The target is a DUF6985 domain-containing protein from Enterocloster clostridioformis.

Target sequence: MNSNEIEDMSITIKMFGRQYTISLIFRLRENAGSACITPEMVAAAKKFSENINVKIAEATTAIRHFYETEVKDRAEDGFCEYSKLCTSADLCKVVKPSRIYIDDVNDGNTSEVFLGFIFECSWNKDGFAIRYDSDGNIVGVGTAAIME

Starting binder sequence: RKKEVPLYLNNDGKPDAIIELTRSEDGKTLTAVATYKDKNGNERTLTSTIPAKDKDVDESTIASRMLFLILADQ

This is the structural model for those sequences.
Amino acid sequence: MNSNEIEDMSITIKMFGRQYTISLIFRLRENAGSACITPEMVAAAKKFSENINVKIAEATTAIRHFYETEVKDRAEDGFCEYSKLCTSADLCKVVKPSRIYIDDVNDGNTSEVFLGFIFECSWNKDGFAIRYDSDGNIVGVGTAAIME
Amino acid sequence: RKKEVPLYLNNDGKPDAIIELTRSEDGKTLTAVATYKDKNGNERTLTSTIPAKDKDVDESTIASRMLFLILADQ
Repeated sequence: MNSNEIEDMSITIKMFGRQYTISLIFRLRENAGSACITPEMVAAAKKFSENINVKIAEATTAIRHFYETEVKDRAEDGFCEYSKLCTSADLCKVVKPSRIYIDDVNDGNTSEVFLGFIFECSWNKDGFAIRYDSDGNIVGVGTAAIME
Repeated sequence: RKKEVPLYLNNDGKPDAIIELTRSEDGKTLTAVATYKDKNGNERTLTSTIPAKDKDVDESTIASRMLFLILADQ
């Protein structure tokens, strides 16, 4: 186990040309007869936090791509007032970071730690999420359903 | 009723602390209590209370708050 500690539940990030304070939340599940927080969850959270600027840059790229491929055509039809985004800083008009979940799927035989970067967005009231594996690689981009 | 959330902060298979979650009788508040050993080996007790609206989100939030408070005291 690394000796470095996670320093704070809240982290301050700069994204979309704005500053946000968001929370790291260890999501409890009862999928093994009890909810608990494990060293693997803590280690994944540390690794993610230590690389937060890299993760922000990767997330920004993923969100822009998703917007351009899945959302933009609806926005250009007058669906959304922000239909003509020009830069990543303009994304602040349609999306903002909300929280980071550290999560675990444990069926009693296997455990999989993963993370979710959760966003509020204008095109879906249920929000938007980026799912990462425990090493911090993006494995999903979409609605909050990818975190289930 | 009372729910327990064990914290396994090292790889020895034993919980380093157990967070006890209790919802008030009116259902409007959630209280977490944890006993742990600080960096000097002294036993400490932490208590935190938050408004309760959504079972899973609120339990996760208060447990995370307790975890970070414990980690800061290590």

All structures and changes in binding described here come from computational prediction, not laboratory measurement.

## Design 1

The binder takes four swaps: K3->S, P6->M, V57->N and F68->A. K3 forms a salt bridge with target E30, P6 lies against target C36, V57 grazes target Y101, and F68 covers target I6, D8, M9, L24 and F26.

Predicted affinity falls, so the starting binder remains the working design. M6 adds a backbone hydrogen bond to target A35, but the salt bridge to E30 disappears and A68 reaches only M9. Losing the ring is a plausible cause, though the swaps are not separated.

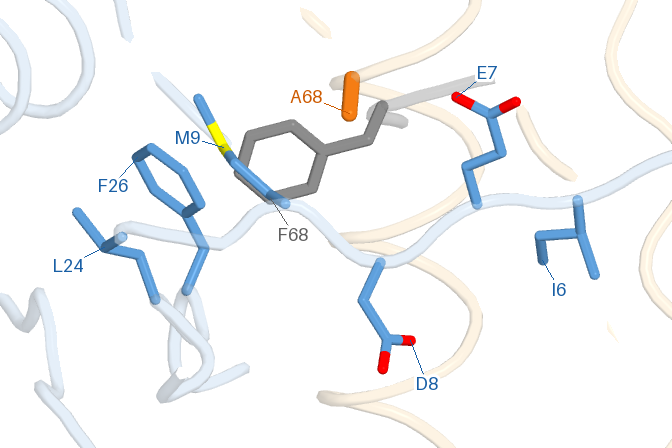
F68->A beside target I6, D8, M9, L24 and F26, with the old side chain gray, the new one orange and target residues blue. Here and below, any dashes link polar atoms that lie close in one sampled model; the text goes by what most predictions agree on, which may be fewer bonds.

## Design 2

L67->V shortens a binder helix residue that rests on target F26 and I37.

The swap is computed to be favorable, and this becomes the working design. V67 keeps F26 and eases away from I37, while binder V5 gains contact with I37 and binder L71 with target V42. The smaller side chain may let its neighbors settle closer.

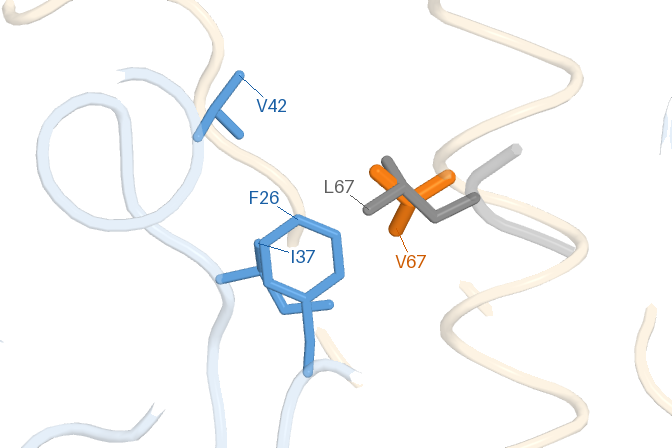
L67->V with target F26, I37 and V42.

## Design 3

L7->G removes a side chain from the binder's first strand, where it touches target I37.

Predicted affinity falls sharply, and the complex can no longer be modelled reliably. Glycine probably both gives up hydrophobic packing and loosens the strand that pairs with the target.

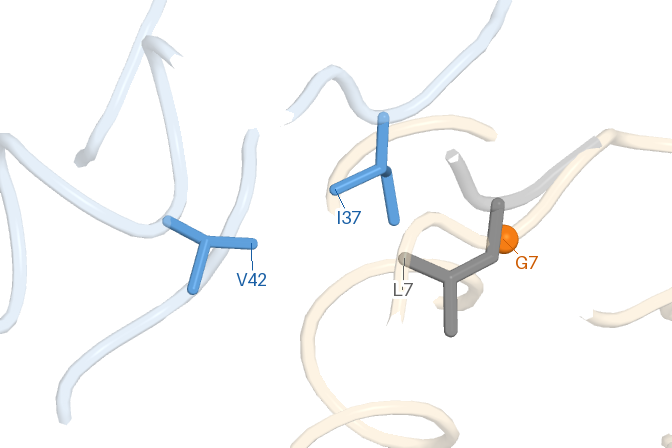
L7->G, overlaid on the earlier pose, with target I37 and V42.

## Design 4

This design combines Y8->R, L21->E, F68->D and A72->G. Binder Y8 lies on target C36 and P39, L21 brushes target L28, and F68 covers target D8, M9, L24 and F26. A72 has no lasting contact.

The predicted effect is strongly negative, with no dependable binding pose. Aspartate at 68 would put a negative charge on a largely hydrophobic patch beside target D8, although the other swaps could also contribute.

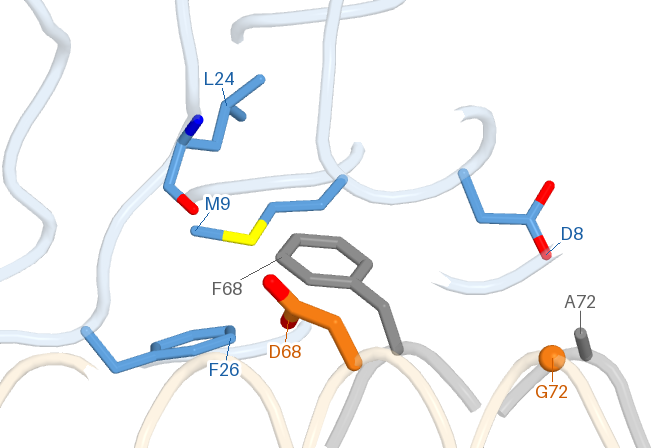
F68->D and A72->G, overlaid on the earlier pose, with target D8, M9, L24 and F26.

## Design 5

The swaps are L9->A, N11->H, S60->I and L71->Y. Binder loop residues L9 and N11 skim target P39, and N11 also skims E40. S60 hydrogen-bonds to the backbone of target L28, and L71 meets target V42.

Together they are expected to reduce affinity greatly, and the binder's placement becomes uncertain. Isoleucine cannot make serine's side-chain hydrogen bond, and tyrosine may crowd V42, but neither is tested alone.

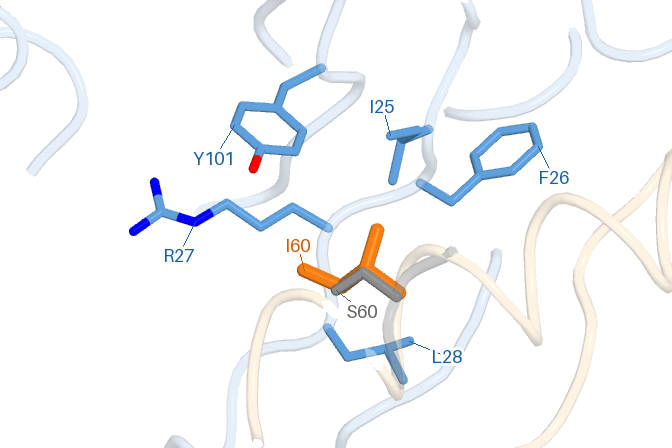
S60->I, overlaid on the earlier pose, with target I25, F26, R27 and L28.

## Design 6

F68->L replaces the binder's ring over target D8, M9, L24 and F26 with a branched aliphatic group.

This design is predicted to bind much more weakly. Of those residues, L68 touches only M9. Hydrophobicity alone seems insufficient: the patch appears to need the reach and flat face of a ring.

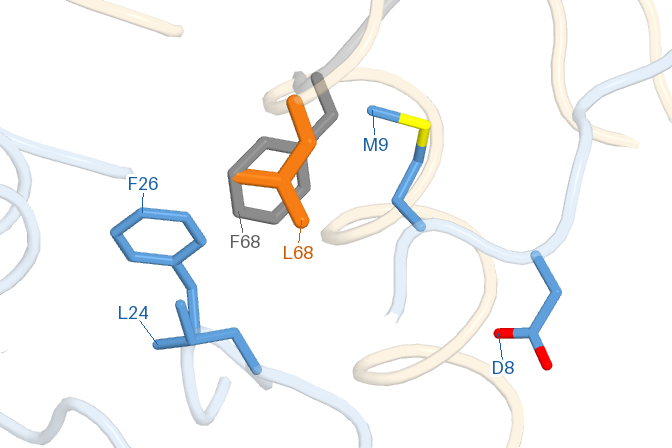
F68->L with target D8, M9, L24 and F26.

## Design 7

F68->Y adds a hydroxyl to the same binder ring, which contacts target D8, M9, L24 and F26.

Predicted affinity rises, and Y68 joins V67 in the working design. Tyrosine preserves the packing and hydrogen-bonds to the backbone of target L24, which likely helps anchor the ring. Elsewhere, binder N11 gains a hydrogen bond to target E40.

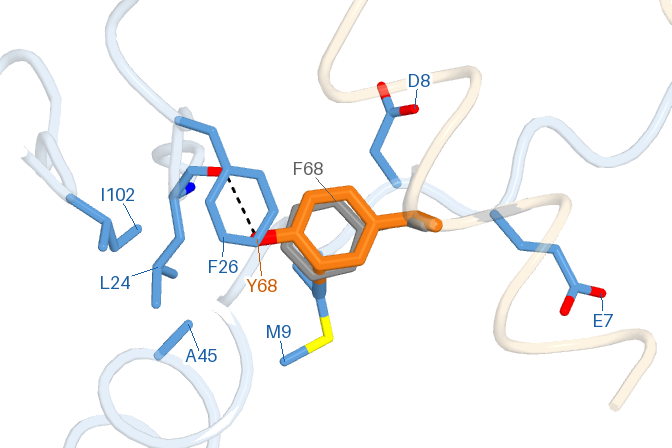
F68->Y with target D8, M9, L24 and F26.

## Design 8

V67->W puts a large aromatic group in place of the binder valine, which lies against target F26 and, in the current model, I37.

The swap is computed to be highly unfavorable, and no convincing complex emerges. Given that valine also outperforms leucine, the space is probably too tight for tryptophan.

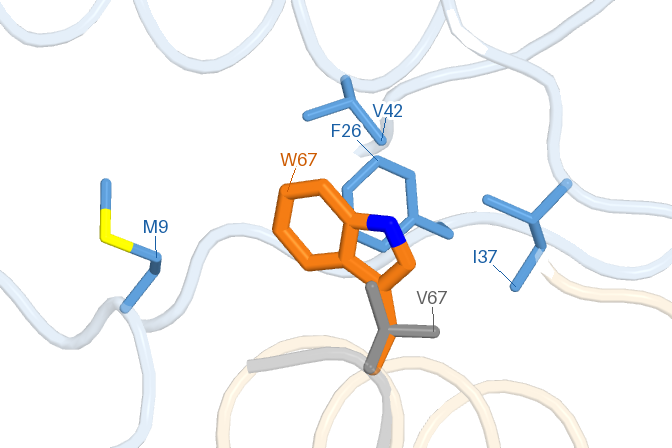
V67->W, overlaid on the earlier pose, with target M9, F26, I37 and V42.

## Design 9

D56->E lengthens an acidic binder helix residue that sits near the like-charged target E30.

Predicted affinity is essentially unchanged, and D56 stays. E56 reaches target R27 and forms a salt bridge, but an exposed charge pair may gain little over its interactions with water.

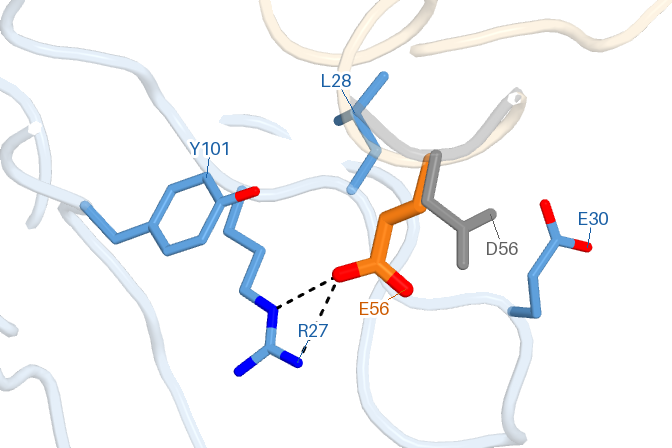
D56->E with target R27, L28 and E30.

## Design 10

P6->E alters a binder strand residue that touches target C36 and makes a backbone hydrogen bond with target I37.

The predicted effect is neutral, and the swap is not kept. Unlike proline, glutamate has a backbone NH, and the strand pairing extends to target A35, with binder E4 also bonding to target G33 and A35. Lost packing against C36 and I37 may offset this.

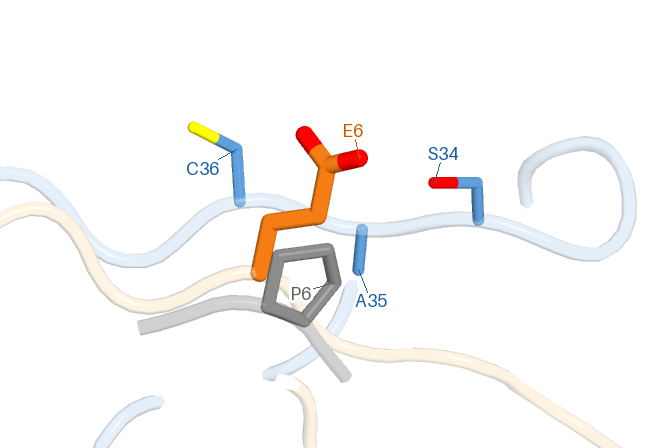
P6->E with target S34, A35 and C36.

## Design 11

V5->H places a polar ring on the binder strand, where valine contacts target L28, C36 and I37.

This design is predicted to bind about as tightly, so V5 is retained. H5 holds on to L28 and exchanges the other contacts for a hydrogen bond to the backbone of target A35, apparently an even trade.

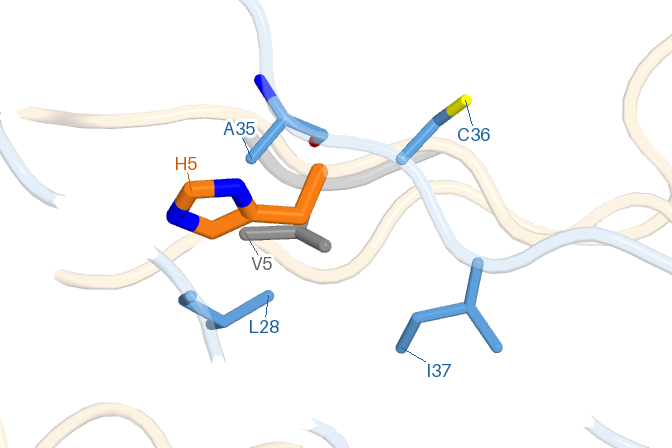
V5->H with target L28, A35, C36 and I37.

## Design 12

Here the binder carries K3->A, P6->R, L9->T and S60->T. K3 now only grazes target E30, and L9 grazes target P39. P6 touches target C36, while S60 bonds to the backbone of target L28.

Predicted affinity drops steeply. R6 pairs with target A35 and I37, but T60 presses on L28 without the hydrogen bond, and binder N11 loses its bond to target E40. A branched side chain may fit poorly at 60, though no single swap can be blamed.

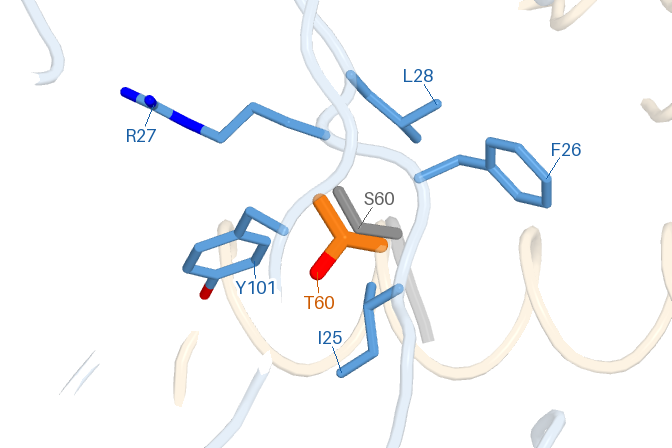
S60->T with target I25, F26, R27 and L28.

## Design 13

P6->R, Y8->L, M66->A and Y68->F come together. Binder P6 and Y8 lie along target C36 and I37, with Y8 also on P39. M66 makes no stable contact, and Y68 covers the patch around target M9 and bonds to target L24.

The set is expected to leave affinity about level and is not adopted. L8 keeps tyrosine's contacts, and F68 keeps the ring packing without the hydrogen bond. Added backbone pairing with target A35 and a salt bridge from binder D56 to target R99 may compensate.

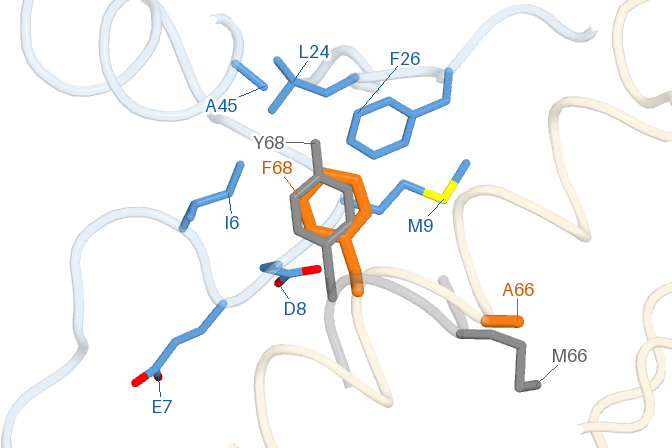
Y68->F and M66->A with target I6, D8, M9, L24 and F26.

## Design 14

Y68->M substitutes a flexible chain for the binder ring that spans target D8, M9, L24 and F26.

The predicted effect is large and negative. Like leucine, methionine retains only M9, and the bond to the L24 backbone is gone as well. This again points to a need for an aromatic ring.

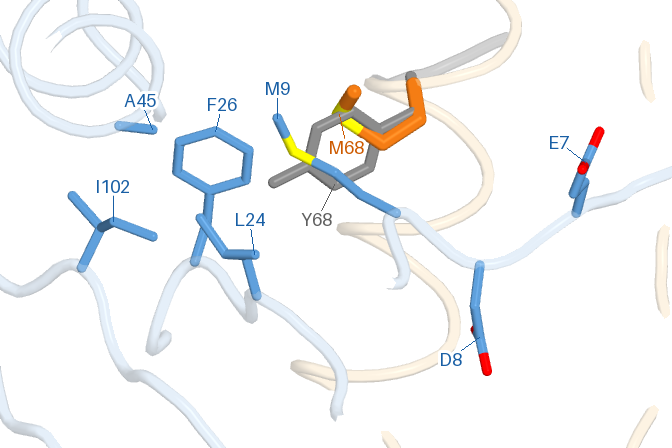
Y68->M with target D8, M9, L24 and F26.

## Design 15

S60->D introduces a charge where the binder's serine hydrogen-bonds to the backbone of target L28.

Predicted affinity hardly moves, and the working design keeps S60. D60 maintains the bond and also touches target R27 and L28. A small hydrogen-bond acceptor may be all this position needs.

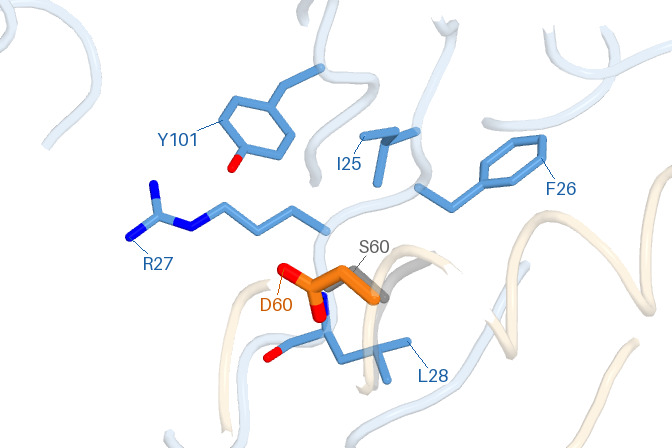
S60->D with target F26, R27 and L28.

## Design 16

N11->K changes the binder loop residue that hydrogen-bonds to target E40.

The swap is computed to be neutral and is left out. K11 forms a salt bridge with E40, so one polar link replaces another, probably of similar value at the edge of the interface.

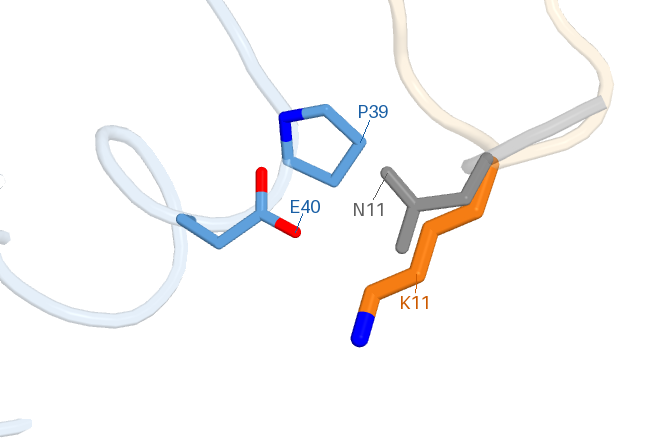
N11->K with target P39 and E40.

## Design 17

The swaps are S48->I, S64->I, M66->A and Y68->L. Binder S48 and M66 have no persistent target contacts. S64 touches target I25 and bonds to the backbone of target F26, and Y68 covers target D8, M9, L24 and F26.

This design is predicted to bind far more weakly, and its pose cannot be trusted. Leucine at 68 is already costly alone in design 6, and isoleucine at 64 would remove a hydrogen bond and add bulk.

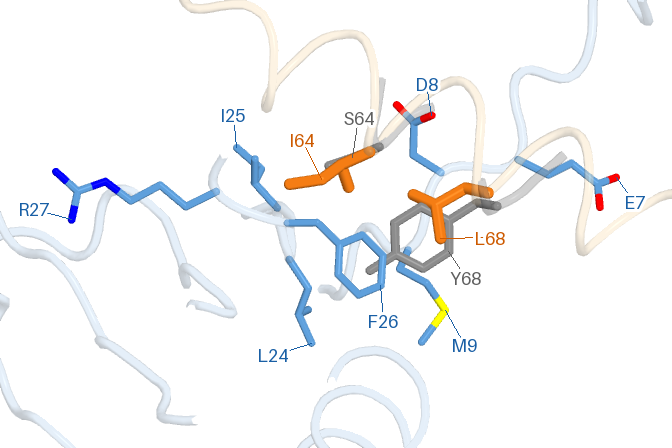
Y68->L and S64->I, overlaid on the earlier pose, with target M9, L24, I25 and F26.

## Design 18

This design brings together P6->E, K55->R, D56->E and A63->L. Binder P6 touches target C36, K55 has no regular partner, D56 is near target E30, and A63 only just reaches target L28.

The combination is expected to enhance affinity and becomes the working design. E6 pairs with the backbone of target A35 and I37, and L63 packs against target L28 and I37. R55 forms a salt bridge with target E30, and E56 forms one with target R27 while bonding to the E30 backbone. Since P6->E and D56->E are each neutral alone, the gain likely comes from R55, L63 or cooperation among the swaps.

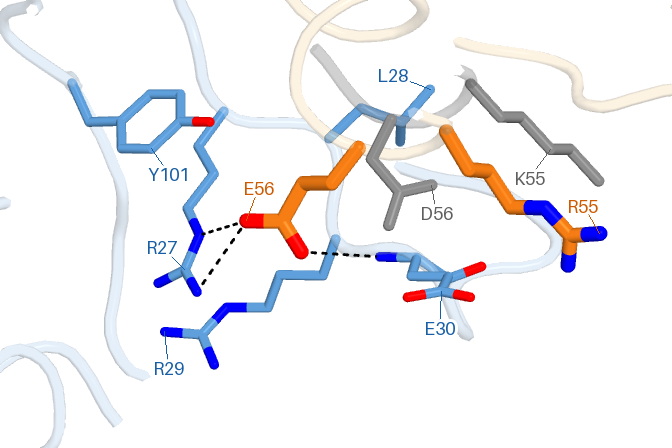
D56->E and K55->R with target R27, L28, R29 and E30.

## What the predictions favor

Design 18 is the best overall and is predicted to bind much more tightly than the start, with a confidently modelled interface. It carries P6->E, K55->R, D56->E, A63->L, L67->V and F68->Y.

Final binder sequence: RKKEVELYLNNDGKPDAIIELTRSEDGKTLTAVATYKDKNGNERTLTSTIPAKDREVDESTILSRMVYLILADQ

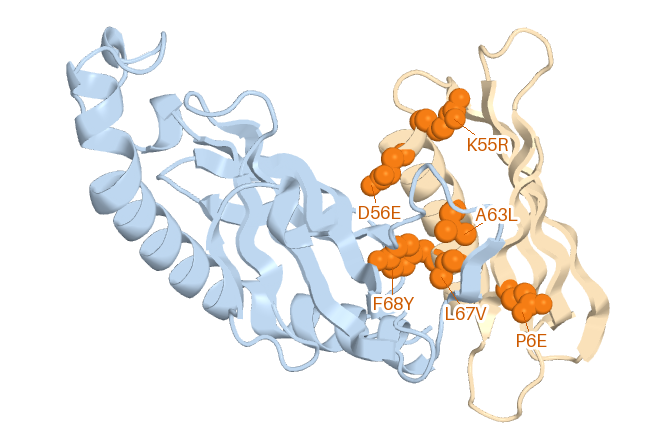
The final complex, with the target pale blue, the binder pale orange and side chains that differ from the start as orange spheres.

The predictions favor a binder strand, positions 4 to 8, that pairs with the backbone of target A35 and I37. Position 7 appears to need a hydrophobic side chain against I37, while 5, 6 and 8 tolerate more variety.

On the binder helix, the clearest preference is an aromatic ring at 68 over target M9 and F26, ideally tyrosine for its bond to L24. Position 67 favors a compact valine, and the best design has leucine at 63 against target L28 and I37. Small polar residues at 60 and 64 hydrogen-bond to the backbone of target L28 and F26. Arginine at 55 and glutamate at 56 complement target E30 and R27, although an added salt bridge alone brings no clear predicted gain.

The models argue against glycine at 7, tryptophan at 67 and nonaromatic residues at 68. Branched side chains at 60 and 64 also look risky, but that evidence comes only from combined swaps.